The target is a DUF4926 domain-containing protein from an unclassified Nostoc.

Target sequence: MSYSIADDEHETVMVRIGEIVQYIDNYGMQSEGEILSVDSDLNMLYVADGGLIATLSWIHADQLIGD

Starting nanobody, numbered sequentially along the chain: QVQLVESGGGSVQAGGSLRLSCAASGNISSIVFFGWFRQAPGKEREGVAALMVSNGRTYYADSVKGRFTVSLDNAKNTVYLQMNSLKPEDTALYYCAAVVPNEDDPGTTRQDYDYWGQGTQVTVSA

Predicted structure:
């Protein structure tokens, strides 16, 4: 299922549950993770940051990196 | 409601191999992430290997890279840890763990595994 969210420039970006995205995490580090859920009203995504310690974070659409 | 049961532990000489299994049962379709952890006596529990279910991506501690391989058999709902070239420092109680998302408030970060097995002992003698 695809979701529509707005980035910092108010452009609509389409994302899907299960998509792997690159982002700046809530600590300022570049990370990669899988979208588990989307909150279109808040323009936020719930991502599972891969690694030895699973990190599940809500991030804002502005944190997404690249196209 | 997920249950995780480890097996495959035992004693082996340095240089040997073991394969650990973690059978998952219950509401397993909700699992998004599996991890293998270990805890040696007098030390804190540490991550060893992990696997993201959706894409099969794997992650390893530097101390085990090239020696350990984590894999998932979806048909059996079983995660494996193949341990090769074992060293005495690999001696530990090994745990399987799983993450099931529980849609917390937006803006939060969570670093907990939701379900844990009871552990299986691996002993590597010199």
């Amino acid at each position: 299922m695809s979701y529509s969210i707005a980035d910092d420039e108010h452009e609509t970006v389409m994302v899907r549950i299960g998509e792997i995205v690159q982002y700046i995490d809530n600590y300022g580090m570049q990370s990669e993770g899988e979208i588990l859920s989307v909150d279109s009203d808040l323009n936020m995504l719930y991502v599972a940051d891969g690694g030895l310690i699973a990190t599940l974070s809500w991030i804002h659409a502005d944190q997404l990196i690249g196209d | 409601q997920v249950q995780l049961v480890e097996s495959g532990g035992g004693s082996v000489q340095a240089g040997g191999s073991l394969r650990l299994s973690c059978a998952a049962s219950g509401n397993i379709s909700s699992i998004v992430f599996f991890g293998w952890f270990r805890q040696a006596p007098g030390k804190e529990r540490e991550g060893v290997a992990a696997l993201m279910v959706s894409n099969g991506r794997t992650y390893y501690a530097d101390s085990v890279k090239g020696r350990f391989t984590v894999s998932l058999d979806n048909a059996k709902n079983t995660v494996y840890l193949q341990m090769n070239s074992l060293k005495p420092e690999d001696t530990a109680l090994y745990y399987c763990a799983a993450v099931v998302p529980n849609e917390d408030d937006p803006g939060t970060t969570r670093q907990d595994y939701d379900y844990w097995g009871q552990g299986t002992q691996v002993t590597v003698s010199a």

All structures and outcomes here are computed predictions, with no laboratory measurement behind them.

The first candidate carries the binder substitutions S54->A in CDR2 and R110->Y in CDR3, and the pair is predicted to be deleterious. Neither this candidate nor the starting nanobody can be placed reliably on the target, so contacts offer no explanation. The start remains the parent sequence, meaning the best design so far, on which the next candidate is built.

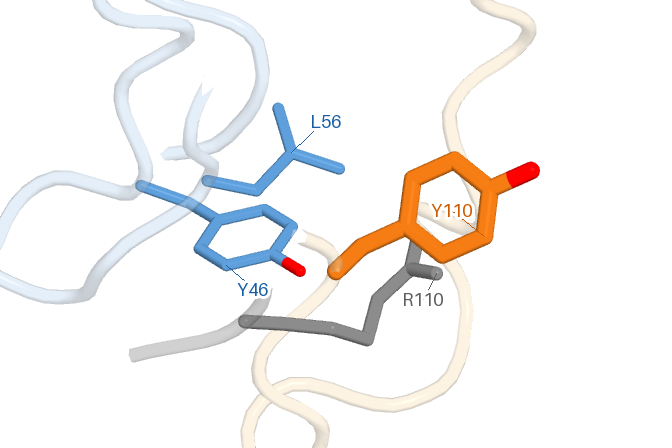
R110->Y near target Y46 and L56, with the old side chain gray, the new one orange and target residues blue. Throughout, dashed lines are the polar contacts of just the one model drawn; the description keeps to bonds found in a majority of the models.

F33->L in CDR1 with P106->N in CDR3 is predicted to be neutral. An aromatic ring and a rigid proline are removed, but the binding mode stays uncertain, and neither substitution is kept.

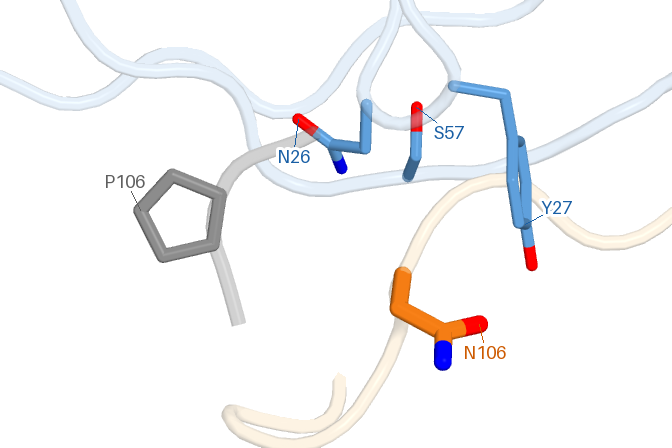
P106->N with target N26, Y27 and S57, the old binder overlaid on the new pose.

For A50->Y in CDR2 and Y113->L in CDR3, the predicted effect is deleterious. There is still no dependable pose to interpret, and the parent sequence stands.

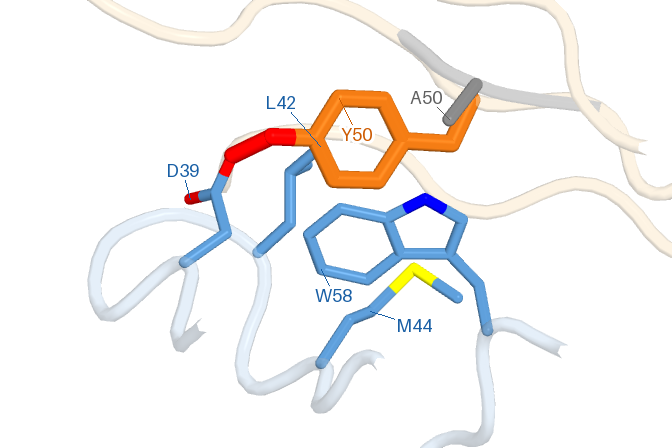
A50->Y with target D39, L42, M44 and W58, the old binder overlaid on the new pose.

Combining M52->R in CDR2 with E103->A and R110->Y in CDR3 is predicted to be neutral. Redistributing these loop charges leaves the nanobody's placement unresolved, and the candidate is set aside.

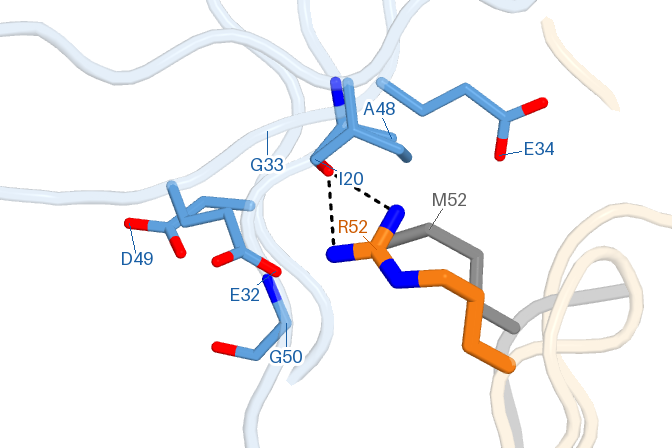
M52->R with target residues including E32, E34 and D49.

E103->Y and P106->R, both in CDR3, are predicted to be beneficial, and a credible pose appears. Binder Y103 lies against target S37, Y46 and W58, with a backbone hydrogen bond to W58. Binder R106 rests on the same tryptophan and forms a salt bridge with target D39. A long, positive side chain plausibly suits this spot, where an acid adjoins an aromatic ring, although the two substitutions cannot be credited separately. Both enter the parent sequence.

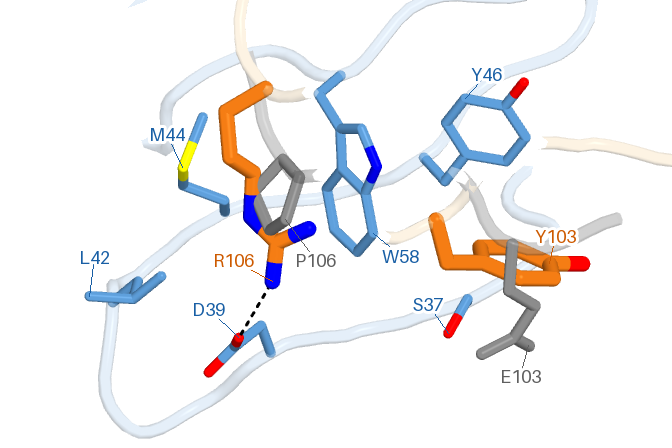
P106->R and E103->Y with target S37, D39, Y46 and W58.

Y59->W in CDR2, together with P101->Q and R110->Q in CDR3, is predicted to be neutral. Binder position 59 still covers target G50 and G51, and position 101 still meets target Y46. Where binder R110 only grazes target A54 and T55, Q110 contacts target L56 and makes a main-chain hydrogen bond with it. Binder F33 and V99 also gain contacts, a reminder that more contacts need not mean a better design. The parent sequence is unchanged.

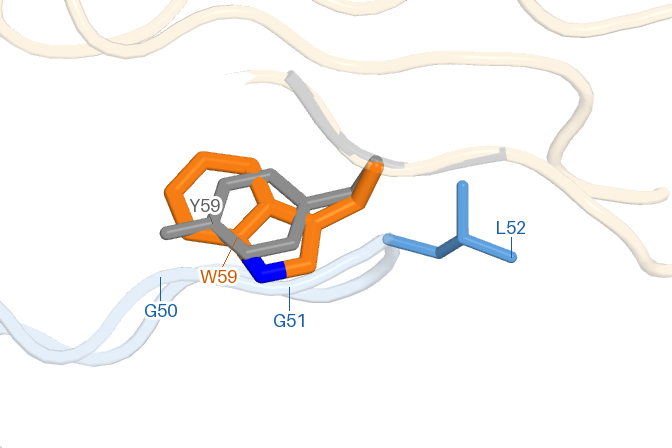
Y59->W with target G50, G51 and L52, the old binder overlaid on the new pose.

The CDR3 pair P101->R and D112->T has a beneficial predicted effect and is carried forward. Binder R101 keeps the proline's contact with target Y46, while T112 hydrogen-bonds to the backbone of target A54, where the aspartate has no stable partner. Elsewhere, binder V32 gains target L56 and binder F33 gains target A48 and G50, as binder A50 and Y113 release target L52. Both substitutions make the binder's charge more positive, which may suit this acidic target.

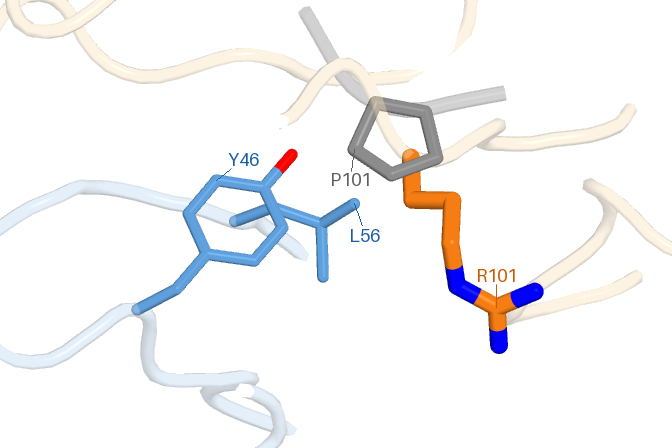
P101->R with target Y46 and L56.

V99->W and Y103->V in CDR3 are predicted to be strongly deleterious. In the parent sequence, binder V99 touches target L56 and binder Y103 spans target S37, Y46 and W58; the candidate has no reliable pose and is discarded. Tryptophan may be too bulky at 99, or the short, branched valine may fit poorly at 103.

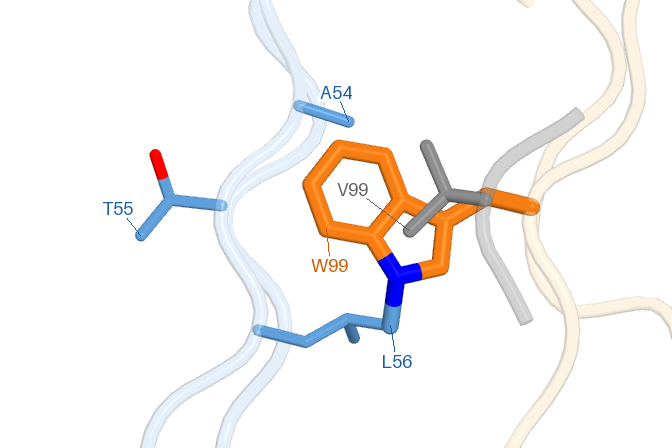
V99->W with target A54, T55 and L56.

With V99->L and R106->K, again in CDR3, the prediction is beneficial. Binder L99 reaches target A54 and T55 as well as L56, suggesting that a slightly larger aliphatic side chain fills the space better. Binder K106 preserves the arginine's salt bridge to target D39 and its packing against L42 and W58. Meanwhile, binder R110 picks up target Y23, D25 and D49, and binder Q111 loses packing against target Y46 and L56. This candidate becomes the parent sequence.

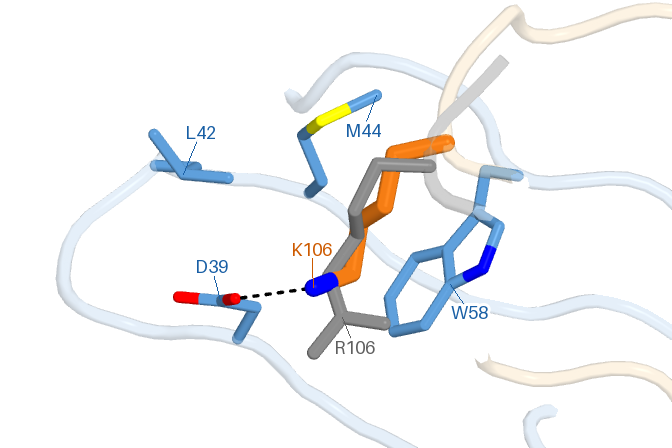
R106->K with target D39, L42, M44 and W58.

The CDR3 substitutions Y103->E, R110->T and D114->N are together predicted to be beneficial, and all are kept. The restored binder E103 retains the tyrosine's packing against target Y46 and W58 and its backbone hydrogen bond, and adds a hydrogen bond to target S37. An aromatic ring is evidently unnecessary here. Binder T110 gives up the arginine's salt bridges to target D25 and D49 and sits against Y27, T55 and S57. Binder position 114 makes no lasting contact before or after. Binder R101 also gains target L36, and binder A50 regains target L52, but the source of the benefit is not isolated.

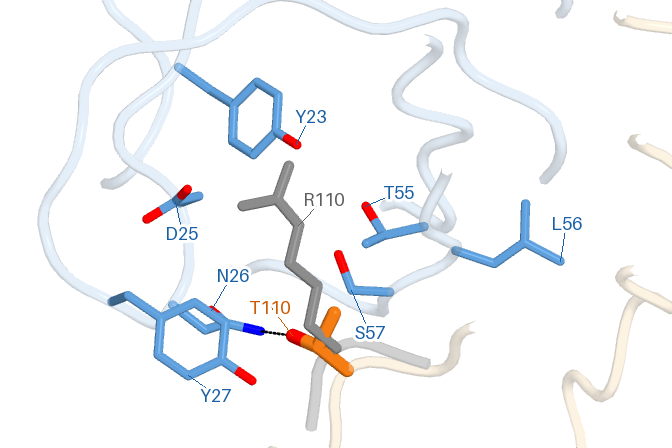
R110->T with target Y23, D25, Y27, T55 and S57.

Y59->H in CDR2 plus Y113->H in CDR3 is predicted to be deleterious, so the parent sequence stays. Binder H59 gains a hydrogen bond to the backbone of target G51 but loses the tyrosine's contact with G50. Binder position 113 only brushes the target either way. Glycines leave the backbone exposed, and a larger ring may cover that surface better.

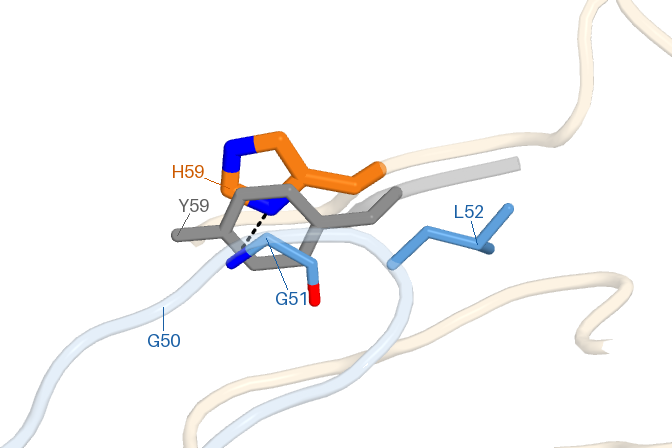
Y59->H with target G50, G51 and L52.

For V32->K in CDR1 and L99->F in CDR3, the prediction is strongly deleterious. Both binder positions touch target L56 in the parent sequence, with V32 also meeting target L36, whereas the candidate cannot be placed with confidence and is dropped. A charge in this hydrophobic patch could be responsible, as could crowding by a ring at 99, which would echo the tryptophan result.

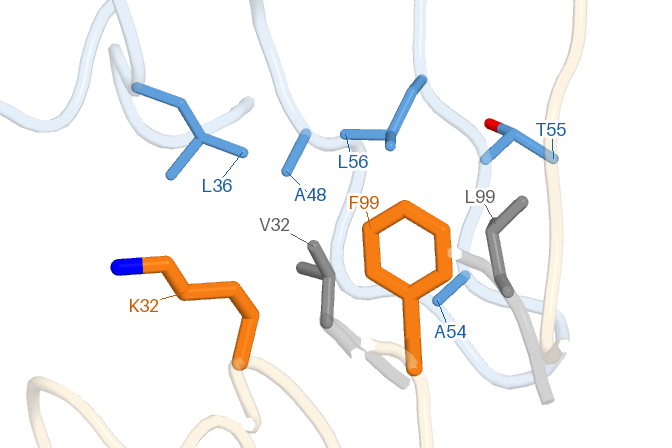
L99->F and V32->K with target L36, A48, A54, T55 and L56.

Y59->S in CDR2 and N102->A in CDR3 are predicted to be deleterious and are not retained. Binder A102 keeps the asparagine's backbone hydrogen bond to target Y46, but S59, like histidine, touches target G51 without G50. Binder A50 loses its packing, and R101 and E103 each lose a hydrogen bond, although binder N55 gains one to target E34. The result again suggests that position 59 needs a broad ring.

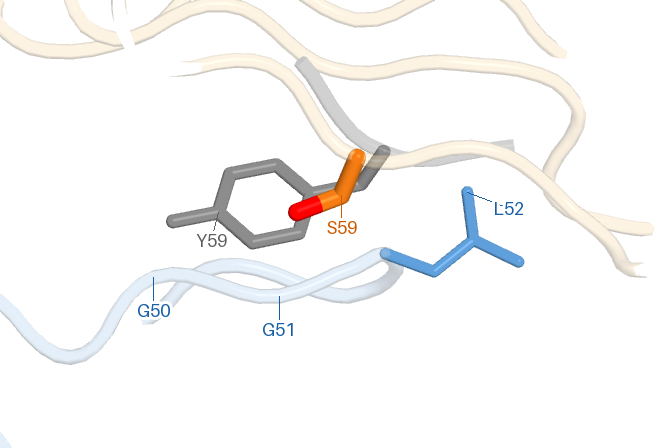
Y59->S with target G50, G51 and L52.

Pairing F33->I in CDR1 with R101->V in CDR3 has a strongly deleterious predicted effect. Binder I33 holds target G50 and A54 but loses A48. Binder V101 holds target Y46 but loses both the packing and the hydrogen bond to L36. Contacts from binder F37 and A50 to target I53 and L52, respectively, also disappear. Shorter reach at either substituted position may be the cause, and the parent sequence is retained.

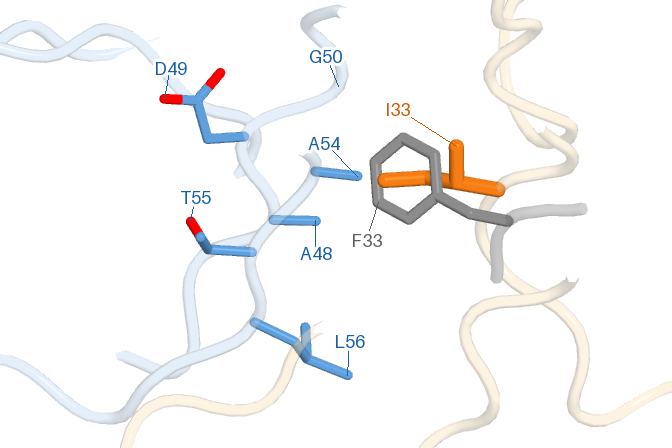
F33->I with target A48, G50 and A54.

F33->H in CDR1 with T110->V in CDR3 is predicted to be deleterious. Binder H33 also misses target A48, and V110, similar to threonine in shape but lacking its hydroxyl, loses target S57 while keeping Y27 and T55. New contacts from binder Y113 to target L52 and I53 apparently do not compensate, and neither substitution is kept.

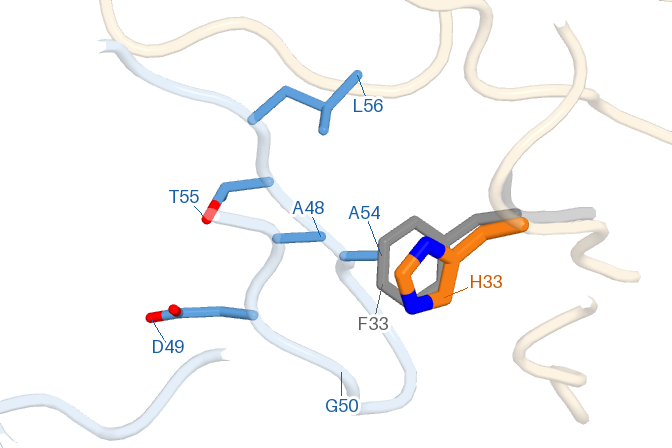
F33->H with target A48, G50 and A54.

L99->D and D105->S in CDR3 are predicted to be strongly deleterious and are discarded. Binder D99 loses the leucine's hold on target A54, T55 and L56 and merely skims W58, while S105 loses the aspartate's marginal contact with that tryptophan. Placing a carboxylate at a hydrophobic contact seems the likelier cause, since burying an unpaired charge is costly.

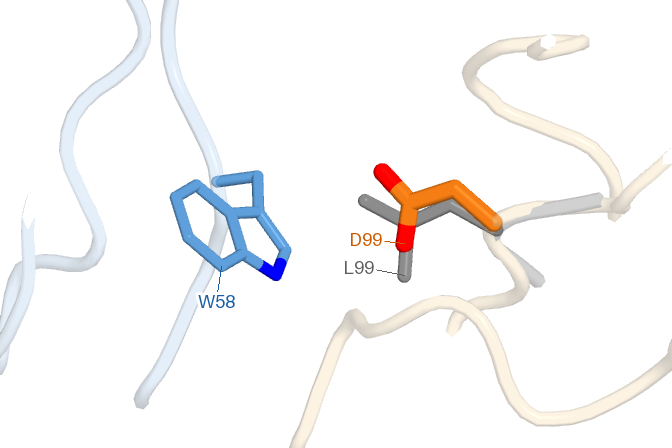
L99->D with target W58, the old binder overlaid on the new pose.

N102->D and Y113->F in CDR3 come out neutral in the prediction. Binder D102 keeps the hydrogen bond to target Y46, as expected for a backbone interaction. Binder F113 settles against target A54, which the tyrosine only grazes, while binder A50 loses target L52. The parent sequence stays as it is.

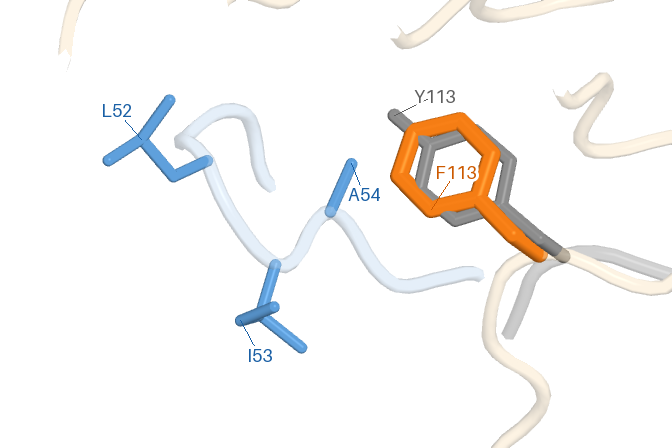
Y113->F with target L52, I53 and A54.

The best design overall is therefore the candidate that introduces Y103->E, R110->T and D114->N. It differs from the start by V99->L, P101->R, P106->K, R110->T, D112->T and D114->N, all in CDR3. It is predicted to be far better than the start, with moderate confidence in its modelled interface.

Final sequence: QVQLVESGGGSVQAGGSLRLSCAASGNISSIVFFGWFRQAPGKEREGVAALMVSNGRTYYADSVKGRFTVSLDNAKNTVYLQMNSLKPEDTALYYCAALVRNEDDKGTTTQTYNYWGQGTQVTVSA

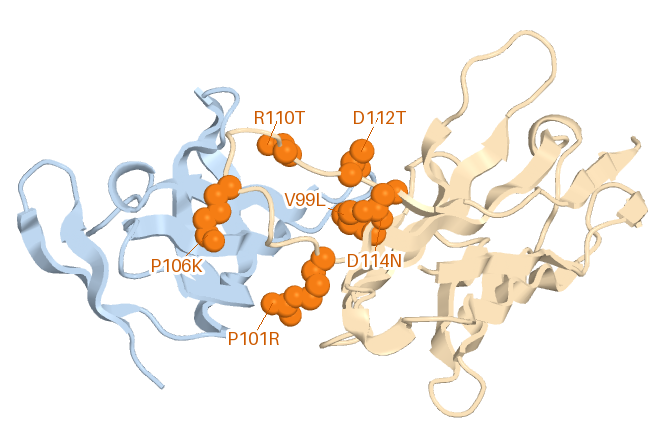
The final complex, with the target pale blue, the binder pale orange and side chains that differ from the start as orange spheres.

Against this target, the predictions favor a CDR3 that follows target residues A54 to W58. Binder L99 supplies medium-sized aliphatic packing, supported by V32 on target L36 and L56, while binder Q111 and T112 hydrogen-bond to the target backbone. Around these, the favored binder has a long positive residue at 106 for target D39 and W58, arginine at 101 for target L36 and Y46, glutamate at 103 for target S37, Y46 and W58, and threonine at 110 for target Y27, T55 and S57. Binder position 102 contributes through its backbone.

Outside CDR3, the predictions favor phenylalanine at binder position 33 over target A48, G50 and A54, and tyrosine or tryptophan at 59 over target G50 and G51, with binder A50 and framework F37 meeting target L52 and I53. They disfavor binders with an aromatic or acidic residue at 99, lysine at 32, smaller side chains at 33 or 59, or valine at 101 or 103. Because every candidate changes several residues at once, each of these preferences remains an inference.